# Designing a nanobody against a HicB-like antitoxin

The target is a cyanobacterial protein containing a HicB-like antitoxin domain, and the sequence used here may be only one domain of it. The site spans a helical face, neighbouring strands and nearby loops.

Target sequence: MNIPYSMIIQWSSEDECYLVHLPDFPFQQFHTHGETYEEAAKHGQEAIESLIEWYQAEGKQLPTPKTVINLAA

The binder is a nanobody of 123 residues, with binding loops called CDR1, CDR2 and CDR3.

Starting sequence: QLQLVETGGGLVKPGGSLRLSCVVSGFTFGINGMAWVRQAPGKELEWVSSITTGVGRTYYEDSVKGRFTISTDNAKNTLYLQMSSLKPEDTAVYYCARDSLLISPSPRFIDHWGQGTQVTVSS

Folding the sequences together gives this model.
């Protein structure tokens, strides 16, 4: 069950923390935050896990993770 | 239309317990976080606790860990805060809040507030 969803961690000077965006999910720009890179990444992973569980509990189809485009060898 | 209505506040002695309720109408619990935020007289808003409404992951401000429990009853669209071992410093107006994040570092990520319910801890 390890779906390769992405996260983006960005500093917010207004909030003095790192905000986490989950680009594979269509809703909101930021899903969680952290005071350090490590905390933001941990919270982002927890947010992904919570979203997956919510989709499954609601019977909704999970978003397809965006794929990094590989150059052909 | 979204409404958040808090109940369960009151006067309680130190060491006592209260359970706050927040009935939500106008949306079904979803991917939003729900939170309790409090404000003591003359002080800034202080985040207390958050829950993810899907799986029920919970987060607590350090001063309330082990004493407060946040929960939901999704069938009743209701958010709870069970408060135990109450201290005079817990005296505040407690607001139910819908958080656009799972944990919010500032009120700007809260998109809806209840009217608040007063909790007073005094001997």
């Amino acid at each position: 069950m390890n779906i390769p969803y992405s996260m983006i961690i960005q500093w917010s000077s207004e909030d003095e923390c790192y905000l986490v965006h989950l680009p594979d999910f269509p809703f909101q720009q930021f899903h969680t935050h952290g005071e350090t890179y490590e905390e933001a990444a941990k919270h982002g992973q927890e947010a992904i896990e919570s979203l997956i569980e919510w989709y499954q509990a609601e019977g909704k189809q999970l978003p397809t993770p965006k794929t990094v485009i590989n150059l052909a060898a | 239309q979204l409404q958040l209505v808090e109940t369960g506040g009151g006067l309680v002695k130190p060491g006592g317990s209260l359970r706050l309720s927040c009935v939500v109408s106008g949306f079904t619990f979803g991917i939003n976080g729900m939170a309790w935020v409090r404000q003591a007289p003359g002080k800034e808003l202080e985040w207390v606790s958050s829950i993810t409404t899907g799986v029920g992951r919970t987060y607590y401000e350090d001063s309330v860990k082990g004493r407060f429990t946040i929960s939901t009853d999704n069938a009743k669209n209701t958010l709870y805060l069970q408060m135990s071992s109450l201290k005079p410093e817990d005296t505040a107006v407690y607001y139910c809040a819908r958080d656009s994040l799972l944990i919010s570092p500032s009120p700007r990520f809260i998109d809806h507030w209840g009217q608040g319910t007063q909790v007073t801890v005094s001997s």

Residues are numbered sequentially along each chain, not by an antibody scheme. Every structure, and every verdict on whether a mutation strengthens, weakens or preserves binding, is computed rather than measured. Each mutant is made from the running best and compared with it.

1. Does S100N, in the binder's CDR3, improve recognition of the target? No; predicted recognition is unaffected. Asparagine replaces serine's hydroxyl with a larger amide, but neither version can be placed reliably on the target, so there are no contacts to compare. The starting design remains the running best.

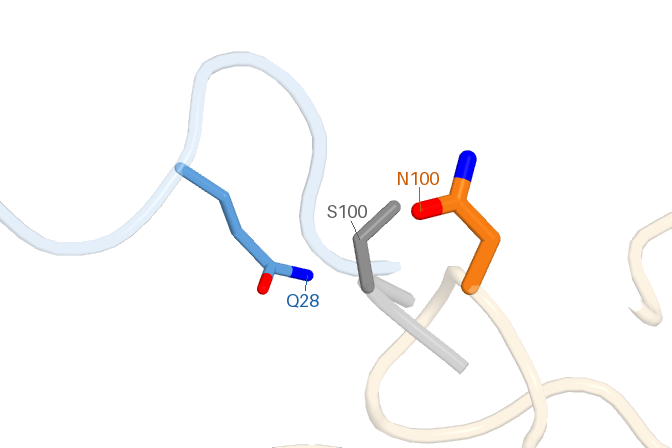
S100N near target Q28, with the old side chain gray, the new one orange and target residues blue, as in all the close-ups. These views use one predicted model apiece and draw its polar contacts as dashes; some don't hold up in repeat predictions, and the text doesn't count them.

2. Is the version with R108Y in CDR3 a better binder than the running best? No, it is predicted to be a poorer one. A flexible, positively charged side chain gives way to a neutral aromatic ring. With the docking uncertain both before and after, contacts cannot explain the decline, and R108 stays.

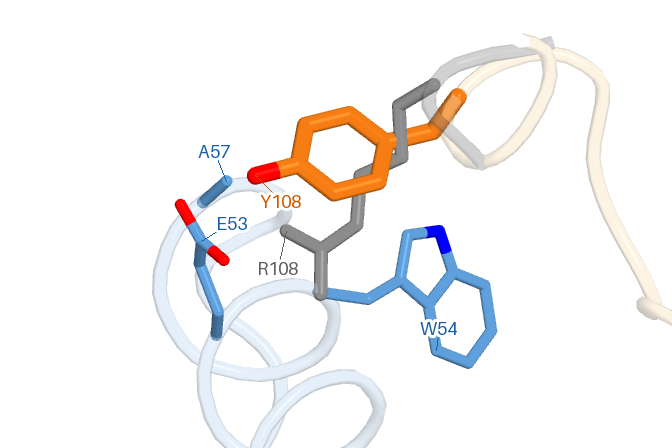
R108Y, with the old binder laid onto the new pose, near target E53, W54 and A57.

3. What does P105L, also in CDR3, do to the interaction? It tightens the modelled interaction. The binder now takes a defined position on the target, although the leucine itself makes no consistent contact there. Proline restricts the backbone, so replacing it may let the loop settle differently, but that is an inference. P105L is carried forward.

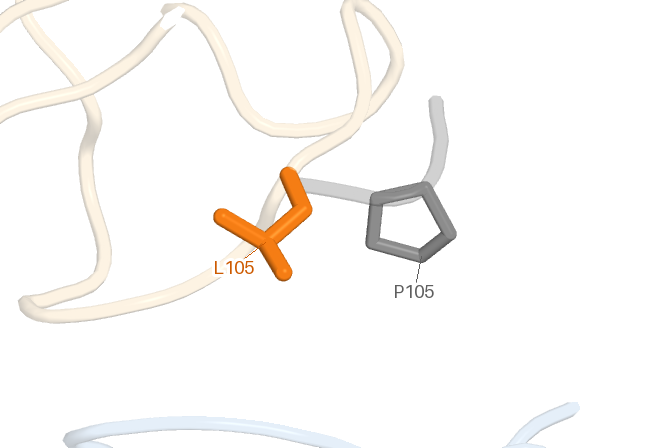
P105L, with the old binder laid onto the new pose and no target residue close enough to draw.

4. Does L102Y in CDR3 hurt or help binding? It is predicted to hurt. The binder's L102 forms a backbone-to-backbone hydrogen bond with target strand residue H31, while its side chain rests against A47 and L51 of the target helix. With tyrosine, the binder no longer docks convincingly. The larger ring and its polar hydroxyl probably fit this hydrophobic spot poorly.

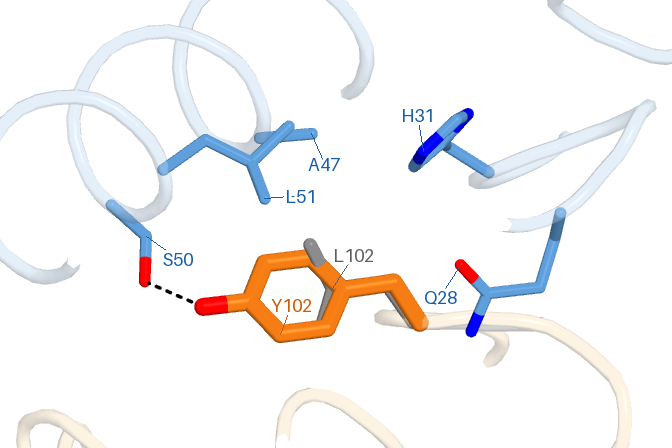
L102Y among target Q28, H31, A47, S50 and L51.

5. How does G30I in CDR1 look for binding? Unremarkable, with predicted binding unchanged. The glycine only grazes target W54, and isoleucine finds no lasting partner. Elsewhere, binder I31 loses contact with target L51, and binder R108 with target C17, at no evident cost. The added hydrophobic bulk seems to go unused, and G30 is kept.

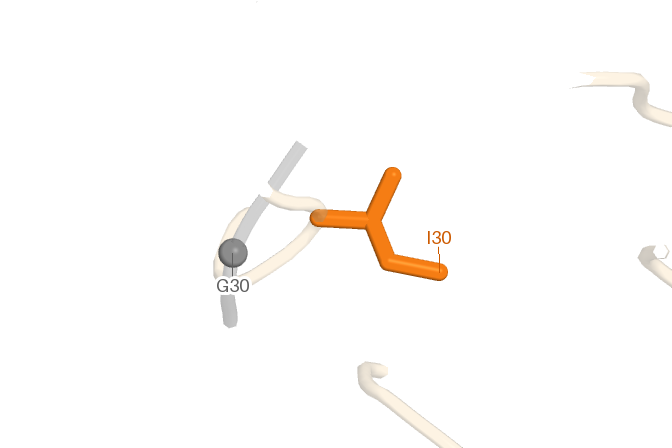
G30I, with no target residue near enough to be shown.

6. Does I31T in CDR1 confer improved recognition? No; computed recognition stays about the same. Isoleucine lies against the target's hydrophobic F27, L51 and W54. Threonine keeps those contacts and adds a backbone hydrogen bond to target Q28, while binder R108 parts from target C17. Both side chains branch close to the backbone, which may let one stand in for the other. The running best retains I31.

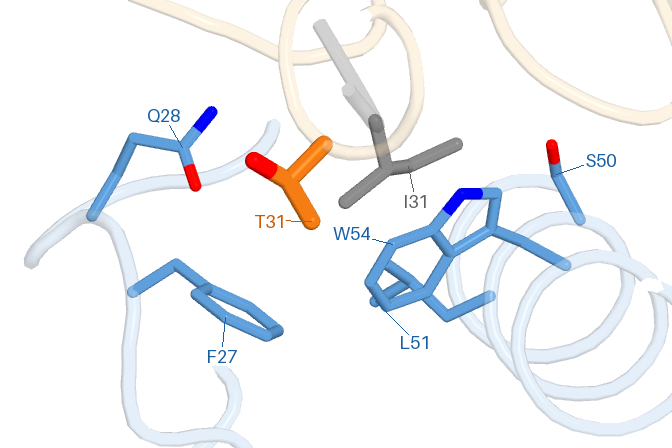
I31T beside target F27, Q28, S50, L51 and W54.

7. Is the I103H mutant, altered in CDR3, a better binder than the running best? No, it is expected to bind less well. The backbone of binder I103 hydrogen-bonds to target H31 and T32, and its side chain meets E46 and A47 on the target helix. Histidine leaves the binder without a dependable placement. A flat, polar ring may be ill suited to this space between strand and helix.

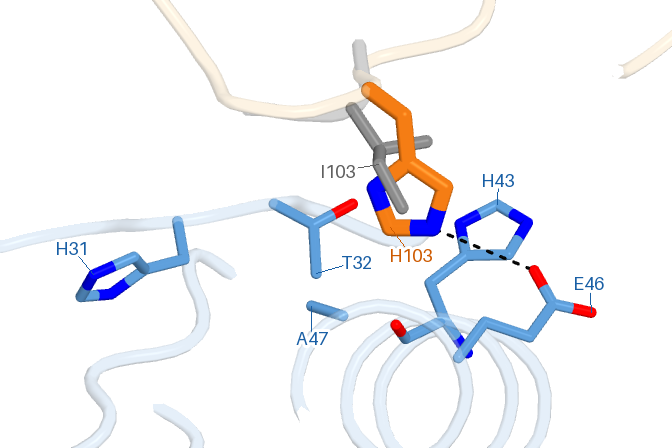
I103H with target H31, T32, H43, E46 and A47.

8. What does I103G do to the interaction? It loosens the predicted interaction. Glycine could in principle keep the backbone bonds to target H31 and T32, yet no clear docking emerges. It has no side chain to set against target E46 and A47, and it makes the loop more flexible. Either effect could explain the loss.

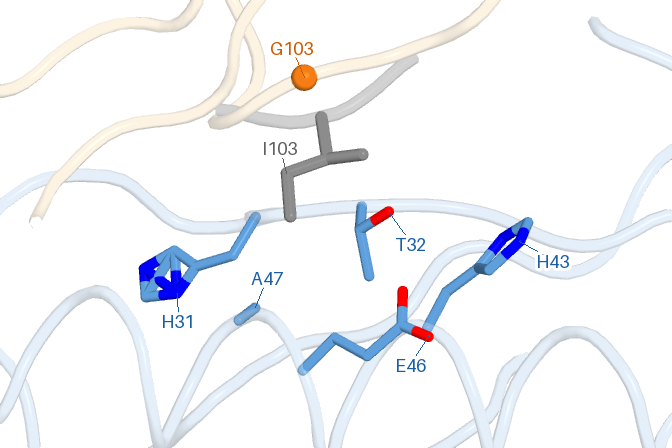
I103G beside target H31, T32, H43, E46 and A47.

9. Does L101G in CDR3 hurt or help binding? Neither, by prediction. Leucine lies along target F30, H31, T32 and H33, whereas glycine merely brushes F30 and H31. Binder L105 gains a backbone hydrogen bond to target H33, and binder R108 loses both its contact with target C17 and its salt bridge to E35. A side chain can apparently touch a broad surface without being essential. The mutation is not adopted.

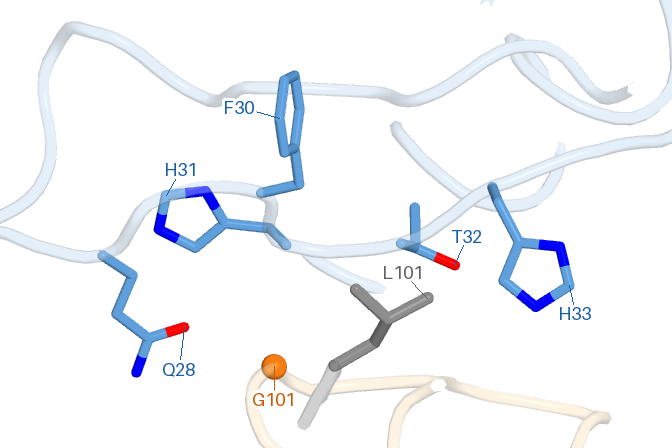
L101G alongside target Q28, F30, H31, T32 and H33.

10. How does I103S look for binding? Poor; modelled binding deteriorates. Isoleucine's contacts with the target strand and helix give way to an uncertain placement. Serine is less flexible than glycine but still small, and it is polar, which suggests that this position needs nonpolar bulk. I103 stays.

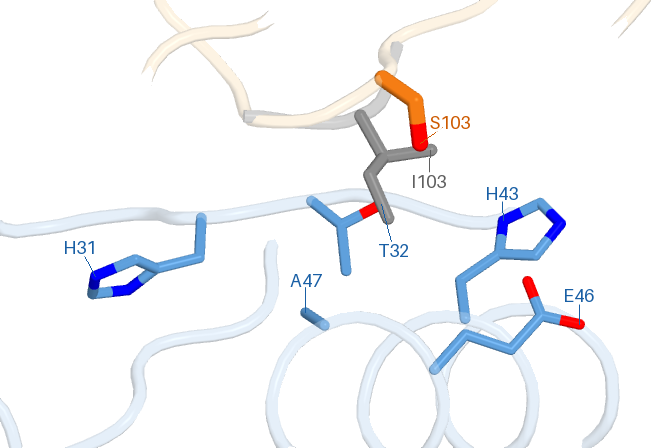
I103S near target H31, T32, H43, E46 and A47.

11. Does T52I in CDR2 improve recognition of the target? Yes, predicted recognition improves greatly. Threonine scarcely reaches S50 on the target helix, while isoleucine sits against it. Exchanging a hydroxyl for an ethyl group probably fills a gap and may avoid burying a polar group without a partner. T52I joins P105L in the running best.

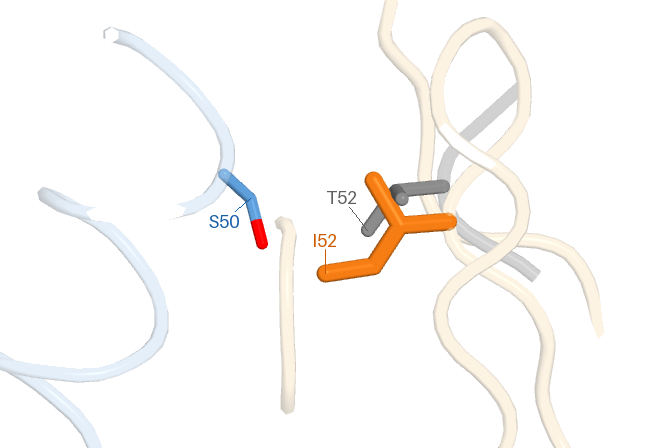
T52I next to target S50.

12. Is the L105P version, which restores the original proline, a better binder than the running best? No, they are predicted to be on par. Leucine now skims target H43, and proline rests against it. Binder S104 exchanges its backbone hydrogen bond to target H33 for another hydrogen bond to that residue. Binder L102 loses contact with target A47, and binder I103 loses its backbone bond to target H31. Leucine's earlier advantage thus seems to fade once I52 is present, though L105 is retained.

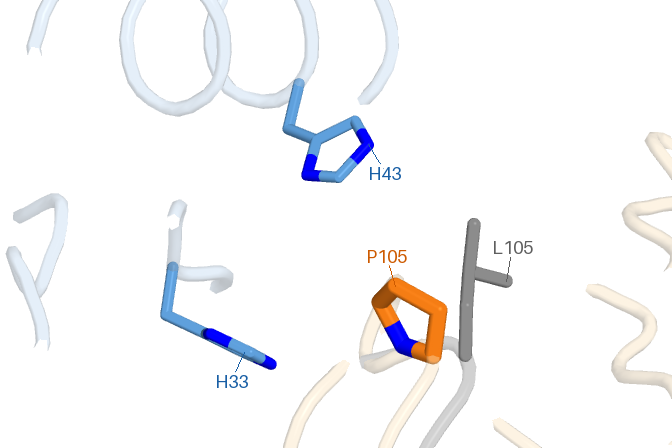
L105P with target H33 and H43.

13. What does R57E in CDR2 do to the interaction? It loosens the computed interaction severely. Arginine lies against target E46, forms a salt bridge with E49 and hydrogen-bonds to S50. Glutamate holds no stable contact with the target. The likely reason is that it puts a negative charge by an acidic stretch of helix, turning attraction into repulsion.

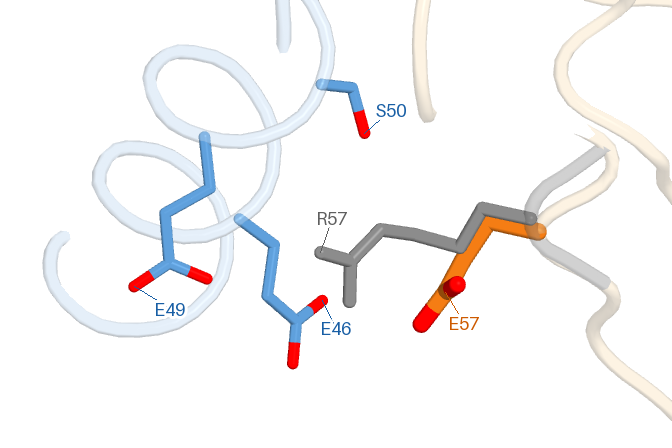
R57E facing target E46, E49 and S50.

14. Does S104R in CDR3 hurt or help binding? It is predicted to hurt badly. Serine makes a backbone hydrogen bond to target H33, which arginine only glances. Binder L105 gains contact with target H43, but binder I31, over in CDR1, loses target S50. The long, charged side chain may be hard to accommodate without shifting the binder, and S104 stays.

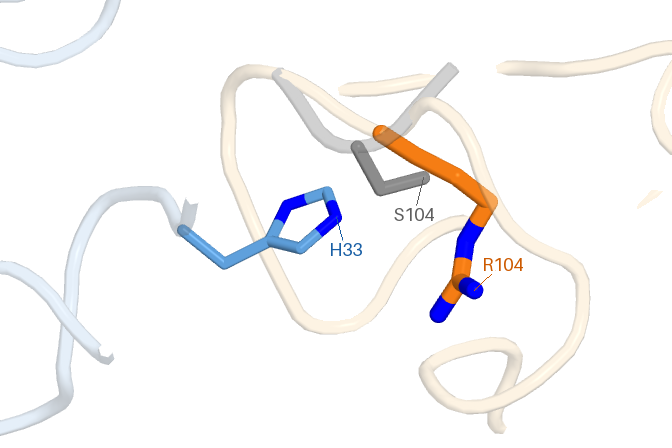
S104R beside target H33.

15. How does I52H look for binding? Very poor; predicted binding deteriorates sharply. Histidine keeps the contact with target S50 and adds a hydrogen bond to it, while binder R57 gains a salt bridge to target E53. However, binder V55 comes away from target S50, and target E46 loses both its contact with binder R57 and its hydrogen bond with binder Y59. The new polar bonds apparently do not repay the disturbance to CDR2.

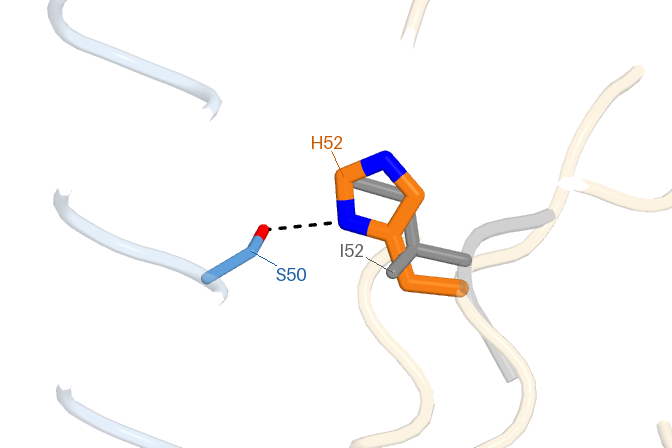
I52H next to target S50.

16. Does G54V in CDR2 confer improved recognition? No, modelled recognition worsens. The binder's glycine hardly meets the target's W54, whereas valine presses against it. That contact looks favorable, so it does not explain the result. Perhaps the loop needs a backbone shape that glycine adopts more easily than valine.

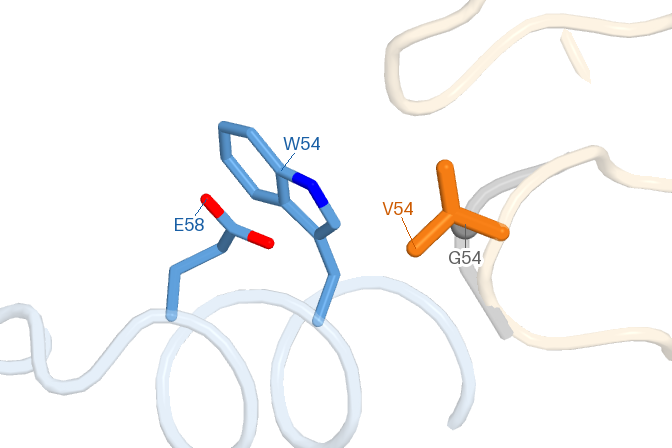
G54V near target W54 and E58.

17. Is the I103L version a better binder than the running best? No, it is predicted to be poorer. Leucine preserves the backbone bonds to target H31 and T32, and the contact that isoleucine now makes with H43. It misses target E46 and A47, however, and binder R57 also loses contact with E46. Since leucine and isoleucine are isomers, shape appears to matter here as well as hydrophobicity.

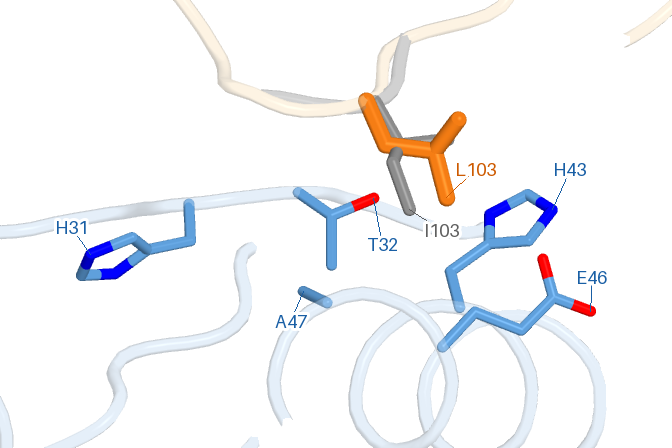
I103L among target H31, T32, H43, E46 and A47.

The best design overall carries T52I and P105L. It is predicted to bind far better than the starting design, with moderate confidence in its modelled interface.

Final sequence: QLQLVETGGGLVKPGGSLRLSCVVSGFTFGINGMAWVRQAPGKELEWVSSIITGVGRTYYEDSVKGRFTISTDNAKNTLYLQMSSLKPEDTAVYYCARDSLLISLSPRFIDHWGQGTQVTVSS

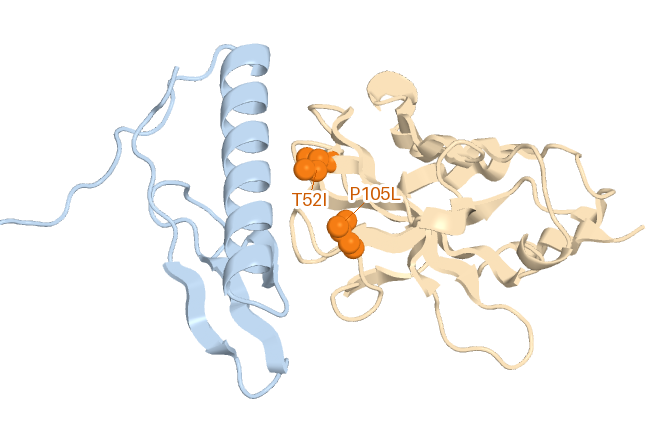
The whole final complex, with the target pale blue, the binder pale orange and the side chains changed by T52I and P105L as orange spheres.

The predictions favor a binder that engages the target's strand and helix together. In CDR3, the backbones of L102, I103 and S104 hydrogen-bond along target H31 to H33, while the side chains of L102 and I103 reach the helix. Of the residues tried, leucine is preferred at 102, isoleucine at 103 and the small serine at 104. Further along, binder R108 pairs with target E35, and binder F109, never mutated, covers target D15, C17, L19 and H33.

In CDR2, the predictions favor nonpolar isoleucine at 52 against target S50, positive arginine at 57 by target E46 and E49, and glycine at 54. Binder V55 and Y59 add contacts to the same helix. Binder positions 30, 31 and 101 tolerate the mutations tried, as does 105 once I52 is present. The changes to avoid are a negative charge at 57, histidine at 52, arginine at 104, valine at 54, tyrosine at 102, and a smaller, polar or differently branched residue at 103.